A protein surface that mixes charged and oily side chains poses an awkward chemical problem: a binder has to cover the nonpolar parts without stranding the charges away from water. The site here, on a VRR-NUC domain-containing protein from Gemmata massiliana, was such a surface, with glutamates and arginines scattered among alanines and leucines on helices and a strand.

The target sequence was: MGMKIPRNVADDCLRLAGIDPLEGASESEFQAQLVREAKRLGWECYHTHDSRRSEAGFPDLVLIRGPVLIVAELKVKRNKPTAAQVKWLELFAGAGARAFHWRPENWAEIVEQLRAA

The starting binder, a nanobody, was: QVQLQESGGGLVQPGGSLRLSCAASGSTVSSYNMGWYRQPPGKQREWVATIHLDGPTIYADSVKGRFAISRDNAKNTVYLQMNDLKPEDTAVYYCNATRGARDSWGQGTQVTVSS

The predicted pose of the binder on its target:
């Protein structure tokens, strides 16, 4: 039985080796990790629970901290945003929000976006 | 609709410096979040730095303190000043402009850090 590596050291080793801990994540796993990190960094978070009851294409996440509003559409694998999703992201961007469509491979950038404010 | 053209890449020795330029046309850089990405040999493209349309800058951990992104609105150009270059900085560097779901990419400029 090998000695257990502390979690933060293991995560650092994976990043140094170029391994993304979110590789292969489902959209819900990606969302959960993103929301956990955002809350840790002081963001108020809202996510759409049932898209069938929302306007078509409304972003998956709305994040607010101080004067900064982020809206994000989350994608995994090779999925692309729909025309409705593109429209909503453009509307939010025009209104002054920081609008993104994010994938798990963007994790380093996502974390820095959440730290900056 | 924005078109991006990178320049300033080349061969440099470890510890050296380069400044990359990203000239934009068809739209103004101040309307976009502007960024630099790089693709090292045999690896996936990775994020390097972003300058937000409202001014703040952010950097990947691997380049903090060595690289600086800046914007010159009069020249419609974004820069990446790269100091204290290391062999692991060898990559094709891409400029990116993002607004909402839209991404525009340049063609890339090669940076090689080798003795």
């Amino acid at each position: 039985m090998g000695m257990k590596i502390p979690r933060n050291v293991a995560d650092d080793c994976l990043r140094l080796a170029g391994i993304d801990p979110l590789e292969g994540a489902s959209e819900s796993e990606f969302q959960a990790q993103l929301v956990r990190e955002a809350k840790r960094l002081g963001w108020e978070c809202y996510h759409t629970h049932d898209s069938r009851r929302s306007e078509a294409g409304f972003p998956d996440l709305v994040l607010i901290r101080g004067p900064v509003l982020i809206v994000a559409e989350l994608k995994v694998k090779r999925n692309k945003p729909t025309a409705a999703q593109v429209k909503w992201l453009e509307l939010f961007a025009g209104a002054g929000a920081r609008a993104f469509h994010w994938r798990p491979e963007n994790w380093a950038e996502i974390v820095e976006q959440l730290r900056a404010a | 609709q924005v078109q991006l053209q990178e320049s300033g890449g080349g061969l440099v020795q470890p510890g050296g410096s380069l400044r990359l330029s990203c000239a934009a046309s068809g739209s103004t850089v101040s309307s976009y979040n502007m960024g630099w990405y790089r693709q090292p040999p045999g690896k996936q493209r990775e994020w390097v730095a972003t300058i937000h349309l409202d001014g703040p800058t952010i950097y990947a951990d691997s380049v903090k303190g060595r690289f600086a992104i800046s914007r010159d609105n009069a020249k419609n150009t974004v820069y990446l000043q790269m100091n204290d270059l290391k062999p692991e900085d060898t990559a094709v560097y891409y400029c990116n402009a993002t607004r909402g779901a839209r991404d525009s990419w340049g063609q890339g400029t090669q940076v090689t850090v080798s003795s």

Residues are numbered sequentially along each chain, not by an antibody scheme. All structures were modelled, and every verdict on binding was a prediction drawn from them, not a measurement.

At the start, the binder's framework met one target helix, with Tyr37 hydrogen-bonded to target Glu109 and Trp47 lying against target Ala108, Glu109 and Glu112. The CDR2 loop reached target Arg98 and Gln113, while CDR3 touched a second helix at target Val86 and Glu90. Each mutant was built from, and compared with, the best design so far, called the template.

The first mutant combined R99H and G100V in CDR3, and it ranked higher. The binder's Gly100 had only skimmed the target, whereas valine settled against target Leu89 and Glu90. His99, like the arginine before it, made little contact, and binder Ala101 lost its contact with target Val86. Added nonpolar packing was a plausible source of the gain, though the substitutions were not separated. This mutant became the template.

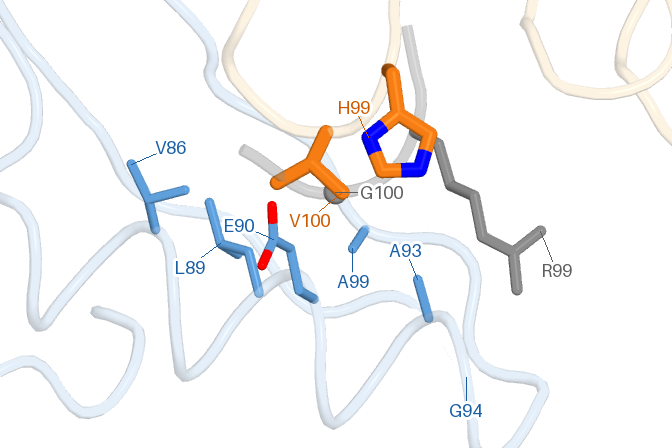
G100V and R99H near target Leu89, Glu90 and Ala93, with old side chains in gray, new ones in orange and target residues in blue. The close-ups each come from a single predicted structure, whose polar contacts are dashed; the text counts only contacts that most of the models share.

Pairing I58F in CDR2 with the reversion V100G was predicted to weaken binding greatly. In the template, Ile58 had rested on target Glu112 and Gln113, and Val100 on target Leu89 and Glu90. The mutant could not be placed reliably on the target, so there were no new contacts to interpret.

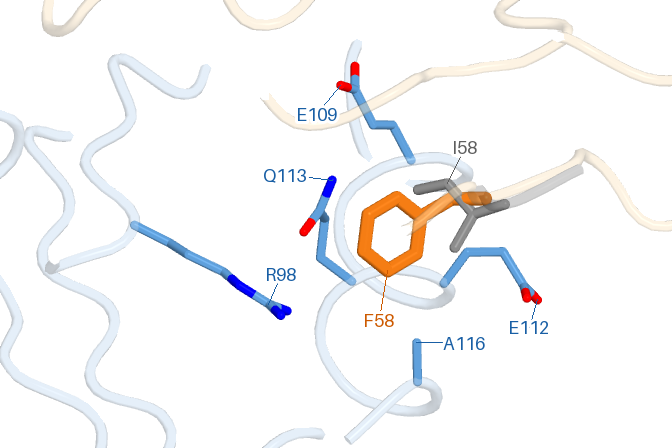
I58F with target Glu112, Gln113 and Ala116.

For P56L with H99Y, the predicted effect was positive. In CDR2, Pro56 had just brushed target Arg98, while leucine lay against target Ala116. In CDR3, tyrosine traded histidine's faint contact with target Glu90 for packing on target Ala93. Alanines leave room for a partner's larger side chain, and covering these two probably outweighed the lost packing between binder His52 and target Arg98. Both substitutions were carried forward.

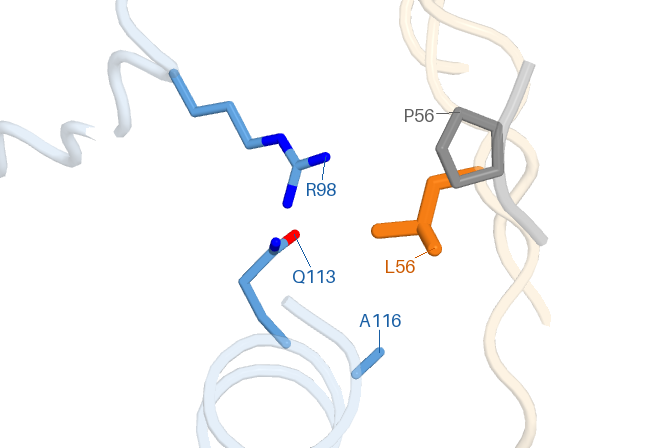
P56L with target Arg98, Gln113 and Ala116.

R102N left the ranking essentially unchanged. The binder's Arg102, in CDR3, had formed a salt bridge with target Glu90, and asparagine found no lasting partner. The bridge may have been worth little because water competes well for exposed charges. The template kept its arginine.

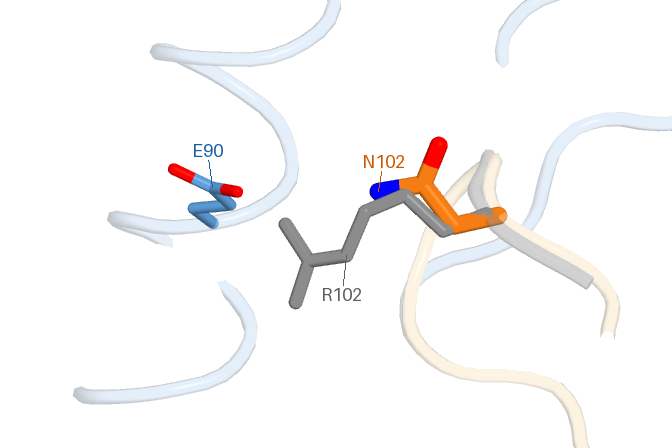
R102N with target Glu90.

H52N, in CDR2, was predicted to boost binding. Histidine had packed on target Phe100 and hydrogen-bonded to target Gln113, and asparagine kept only the hydrogen bond. A salt bridge from binder Asp61 to target Arg115 also disappeared. The contacts did not explain the gain, although a compact amide may simply have fitted more comfortably. Asn52 joined the template.

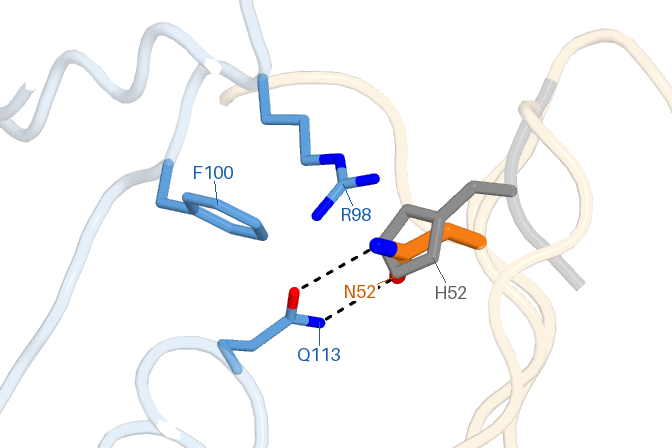
H52N with target Arg98, Phe100 and Gln113.

A mutant carrying T28S and N52Q ranked lower. Neither threonine nor serine at position 28, in CDR1, held any steady contact, and Gln52 still hydrogen-bonded to target Gln113. Glutamine's extra methylene could have made that bond harder to accommodate, but the contacts showed no clear cause and Ser28 could not be ruled out.

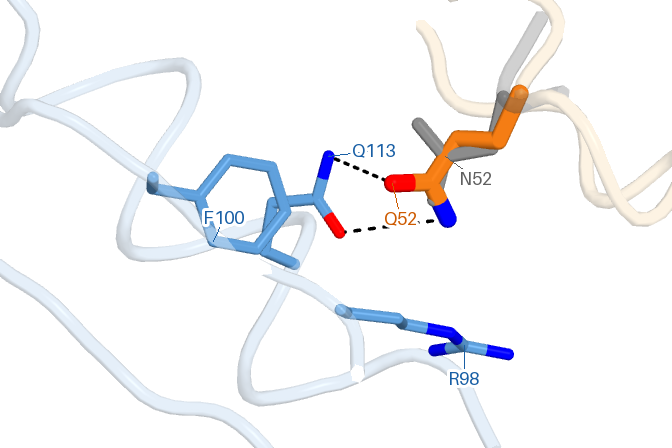
N52Q with target Arg98, Phe100 and Gln113.

The predicted effect of D54A was strongly negative. The binder's Asp54 had formed a salt bridge with target Arg98, which alanine could not replace, and the hydrogen bond from binder Asn52 to target Gln113 vanished too. Unlike the bridge at binder position 102, this one seemed to hold a neighboring contact in place.

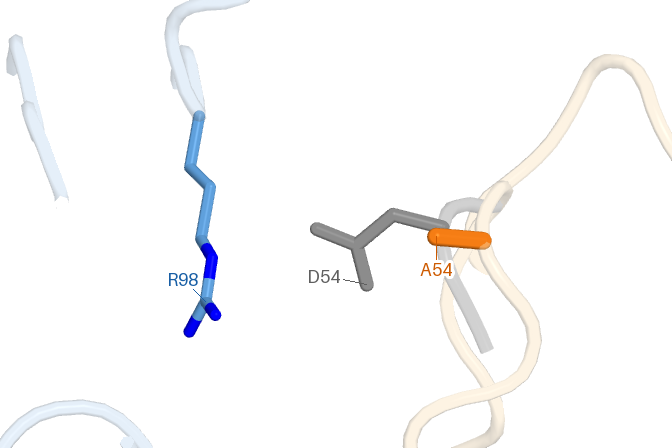
D54A with target Arg98.

V100T was expected to hurt. Threonine has nearly the shape of valine, with a hydroxyl in place of one methyl, yet it did not maintain the packing on target Leu89 and Glu90. The binder shifted, and its Tyr99 came off target Ala93. Shape alone was apparently not enough, and the spot seemed to call for a nonpolar side chain.

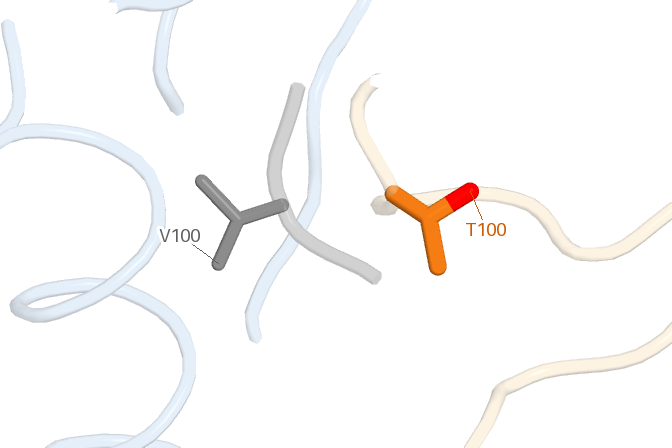
V100T, with the old binder laid onto the new pose and no target residue close enough to draw.

V100W was predicted to diminish binding sharply. Tryptophan packed on target Glu90, Ala93 and Ala99 but gave up valine's contact with target Leu89. Again the binder moved and its Tyr99 lost target Ala93. The large ring probably took the space its neighbor needed, suggesting that size mattered here as well as oiliness.

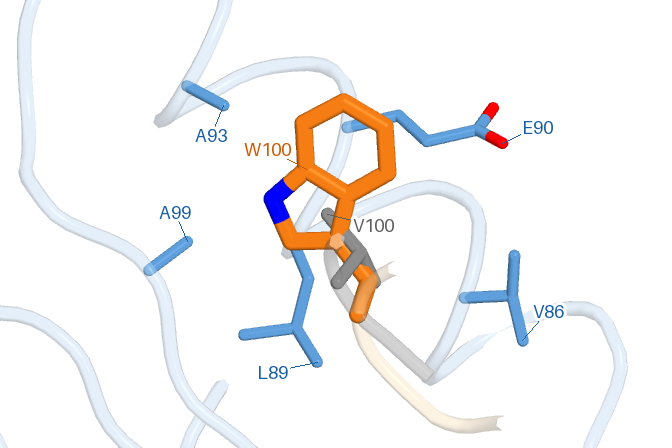
V100W with target Leu89, Glu90, Ala93 and Ala99.

Together, N52Q and V100Q were predicted to weaken binding. The nanobody adopted a different pose, in which Gln52 left target Gln113, hydrogen-bonded to the backbone of target Ala99 and His101, and packed on target Phe100 and His101. Binder Gln100 had no steady contact. The new hydrogen bonds apparently did not compensate for the arrangement that was lost.

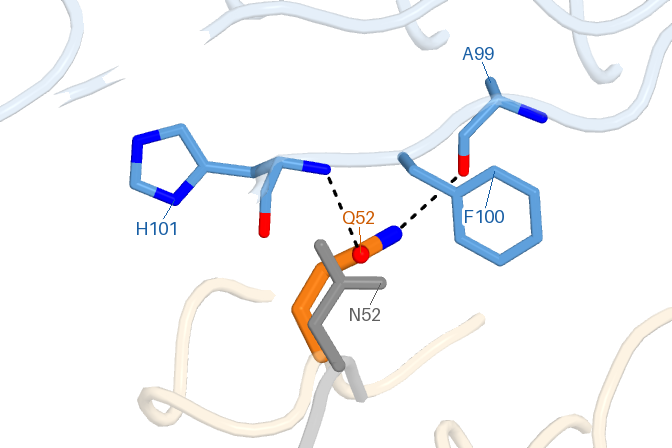
N52Q with target Ala99, Phe100 and His101, the old binder laid onto the new pose.

Y59K, in CDR2, made no real difference to the ranking. Tyrosine and lysine both merely grazed target Glu112, so the added positive charge probably sat too far away to pair with it. The template stayed as it was.

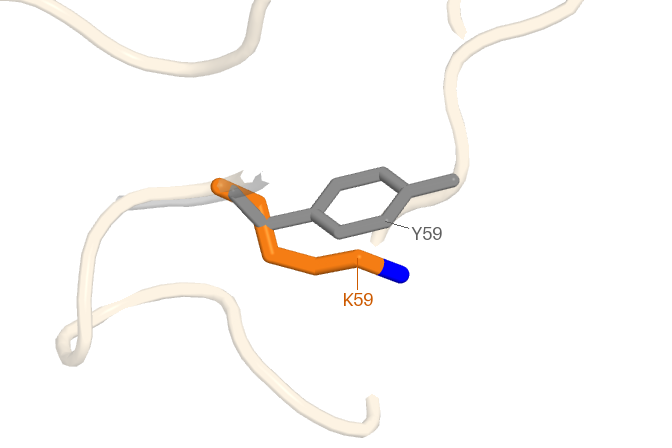
Y59K, with no target residue close enough to draw.

The combination of D54E and L56A ranked lower. Glutamate kept the negative charge but had only a marginal contact with target Arg98 in place of the salt bridge, and alanine fell short of target Ala116. Binder Asn52 also lost its hydrogen bond to target Gln113. Either substitution could have loosened CDR2.

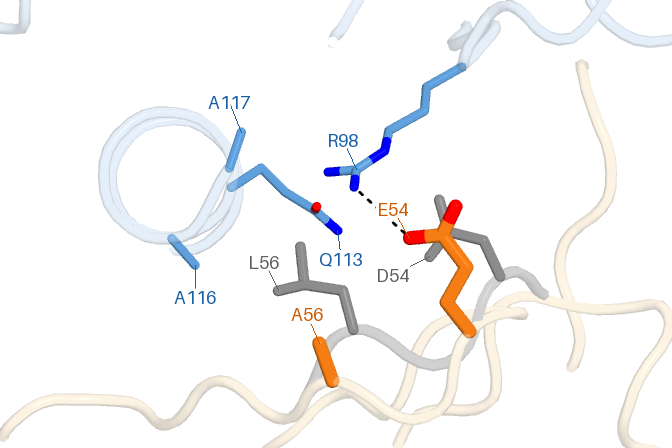
L56A and D54E with target Arg98, Gln113 and Ala116.

T50D with V100I had a strongly negative predicted effect. The binder's Thr50, in CDR2, had hydrogen-bonded to target Glu109, and aspartate instead pressed one negative charge against another. Ile100 preserved valine's contacts and added target Val86, though binder Tyr99 lost target Ala93. Repulsion was the likelier culprit, but isoleucine was not tested alone.

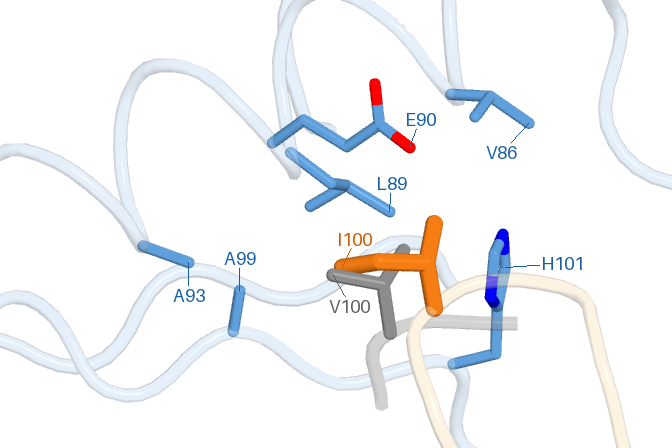
V100I with target Val86, Leu89, Glu90 and Ala93.

With L56I and Y59F, predicted binding stayed about level. Isoleucine only brushed target Arg98 and Ala116, where leucine had packed on the latter, and phenylalanine stayed as distant from target Glu112 as tyrosine had. Leucine's exact fit therefore seemed dispensable, at least in this pairing. Neither substitution was kept.

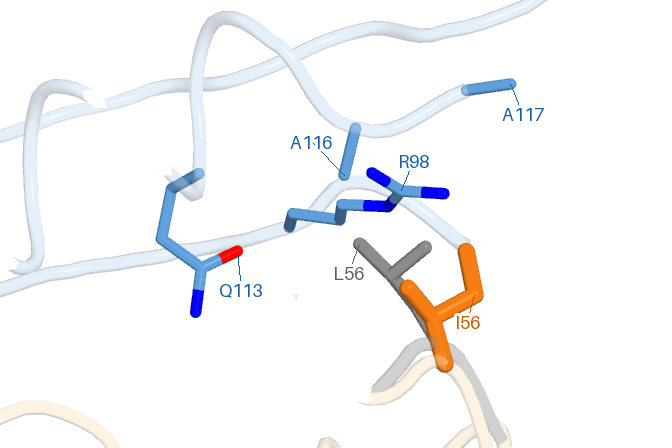
L56I with target Arg98, Gln113 and Ala116.

N33W plus V100N was expected to hurt badly. Asn33, in CDR1, had lightly touched target Phe100, and binder Val100 had covered target Leu89 and Glu90. No trustworthy pose emerged for the mutant. Another polar residue at binder position 100 fitted the earlier pattern, but the bulky tryptophan might also have interfered.

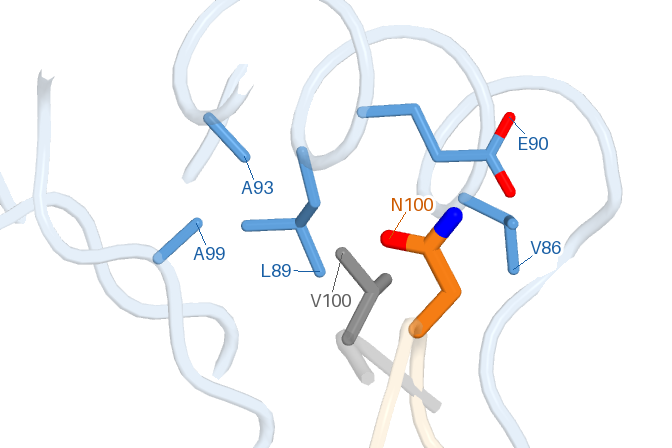
V100N with target Val86, Leu89, Glu90 and Ala93, the mutant laid onto the earlier design's pose.

I58F, this time on its own, ranked far lower. Phenylalanine retained isoleucine's packing on target Glu112 and Gln113 and reached target Ala116 as well, while binder Leu56 lost its hold on that alanine. The ring seemed to crowd its own loop, so touching more of the target brought no benefit.

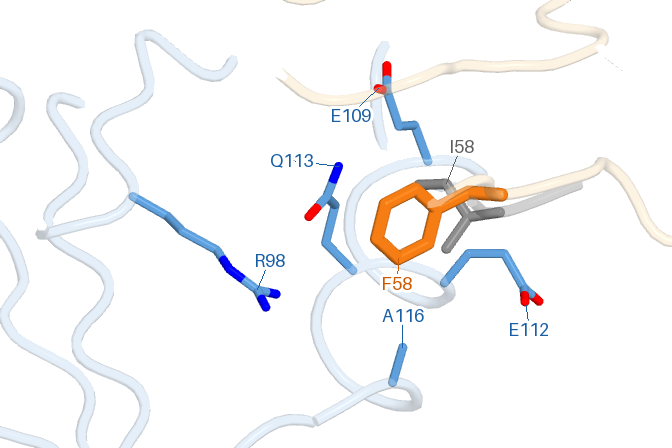
I58F with target Glu112, Gln113 and Ala116.

N52W with V100M was predicted to weaken binding severely. The binder docked differently. Trp52 abandoned the hydrogen bond to target Gln113 and lay on target Leu89, Phe100 and His101. Met100 moved to the other helix, packing on target Ala108 and Glu112 with a backbone hydrogen bond to target Glu109. One or both larger side chains presumably did not fit the original arrangement.

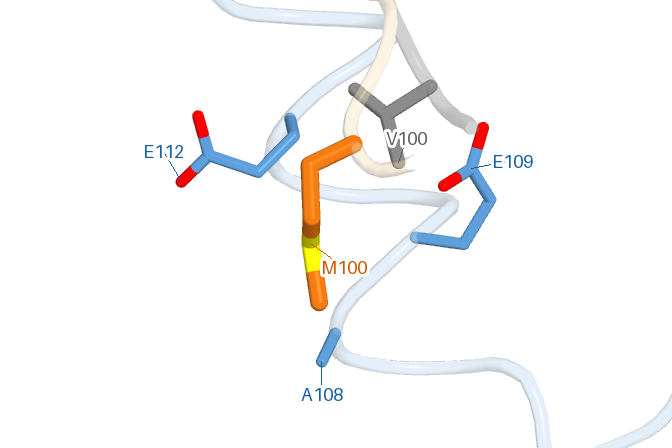
V100M with target Ala108, Glu109 and Glu112, the old binder laid onto the new pose.

For D54E with Y59S, the predicted effect was negative. Serine, like tyrosine, hardly touched target Glu112. Glutamate did keep the salt bridge to target Arg98 this time, but binder Asn52 again lost its bond to target Gln113. Since other substitutions at position 59 had been tolerated, the longer acid was the likelier cause, perhaps by displacing the loop.

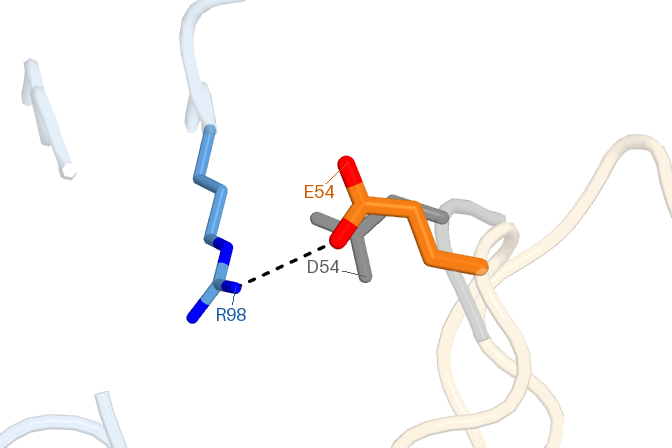
D54E with target Arg98.

The best design overall was the template established by H52N. It differed from the start by H52N, P56L, R99Y and G100V, ranked far higher, and had a confidently predicted interface.

Its sequence was: QVQLQESGGGLVQPGGSLRLSCAASGSTVSSYNMGWYRQPPGKQREWVATINLDGLTIYADSVKGRFAISRDNAKNTVYLQMNDLKPEDTAVYYCNATYVARDSWGQGTQVTVSS

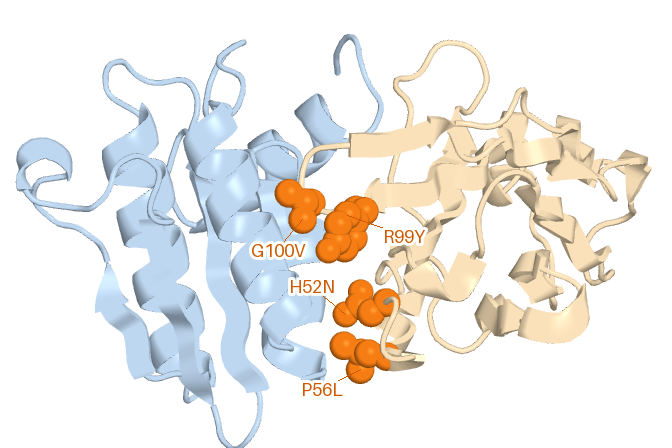
The whole final complex, with the target in pale blue, the binder in pale orange and the side chains that differ from the start as orange spheres.

The predictions favored a binder that gripped both target helices with well-sized side chains. In CDR3, that meant a small, nonpolar valine at position 100 against target Leu89 and Glu90, with Tyr99 covering target Ala93. In CDR2, it meant a short acid at 54 for target Arg98, a compact amide at 52 for target Gln113, isoleucine at 58 on target Glu112 and Gln113, and probably leucine or isoleucine at 56 near target Ala116. Binder Thr50 and Tyr37 supplied neutral hydrogen-bonding partners for target Glu109, alongside framework packing from Trp47 and a salt bridge from Lys64 to target Glu112. Binder positions 59 and 102 tolerated the changes made to them alone.

The predictions disfavored polar or very bulky residues at binder position 100, phenylalanine at 58 and removal of the acid at 54. On the weaker evidence of paired substitutions, they also disfavored an acid facing target Glu109 and longer side chains at binder positions 52 and 54. Across this site, they preferred side chains that made their own contact while leaving their neighbors room to do the same.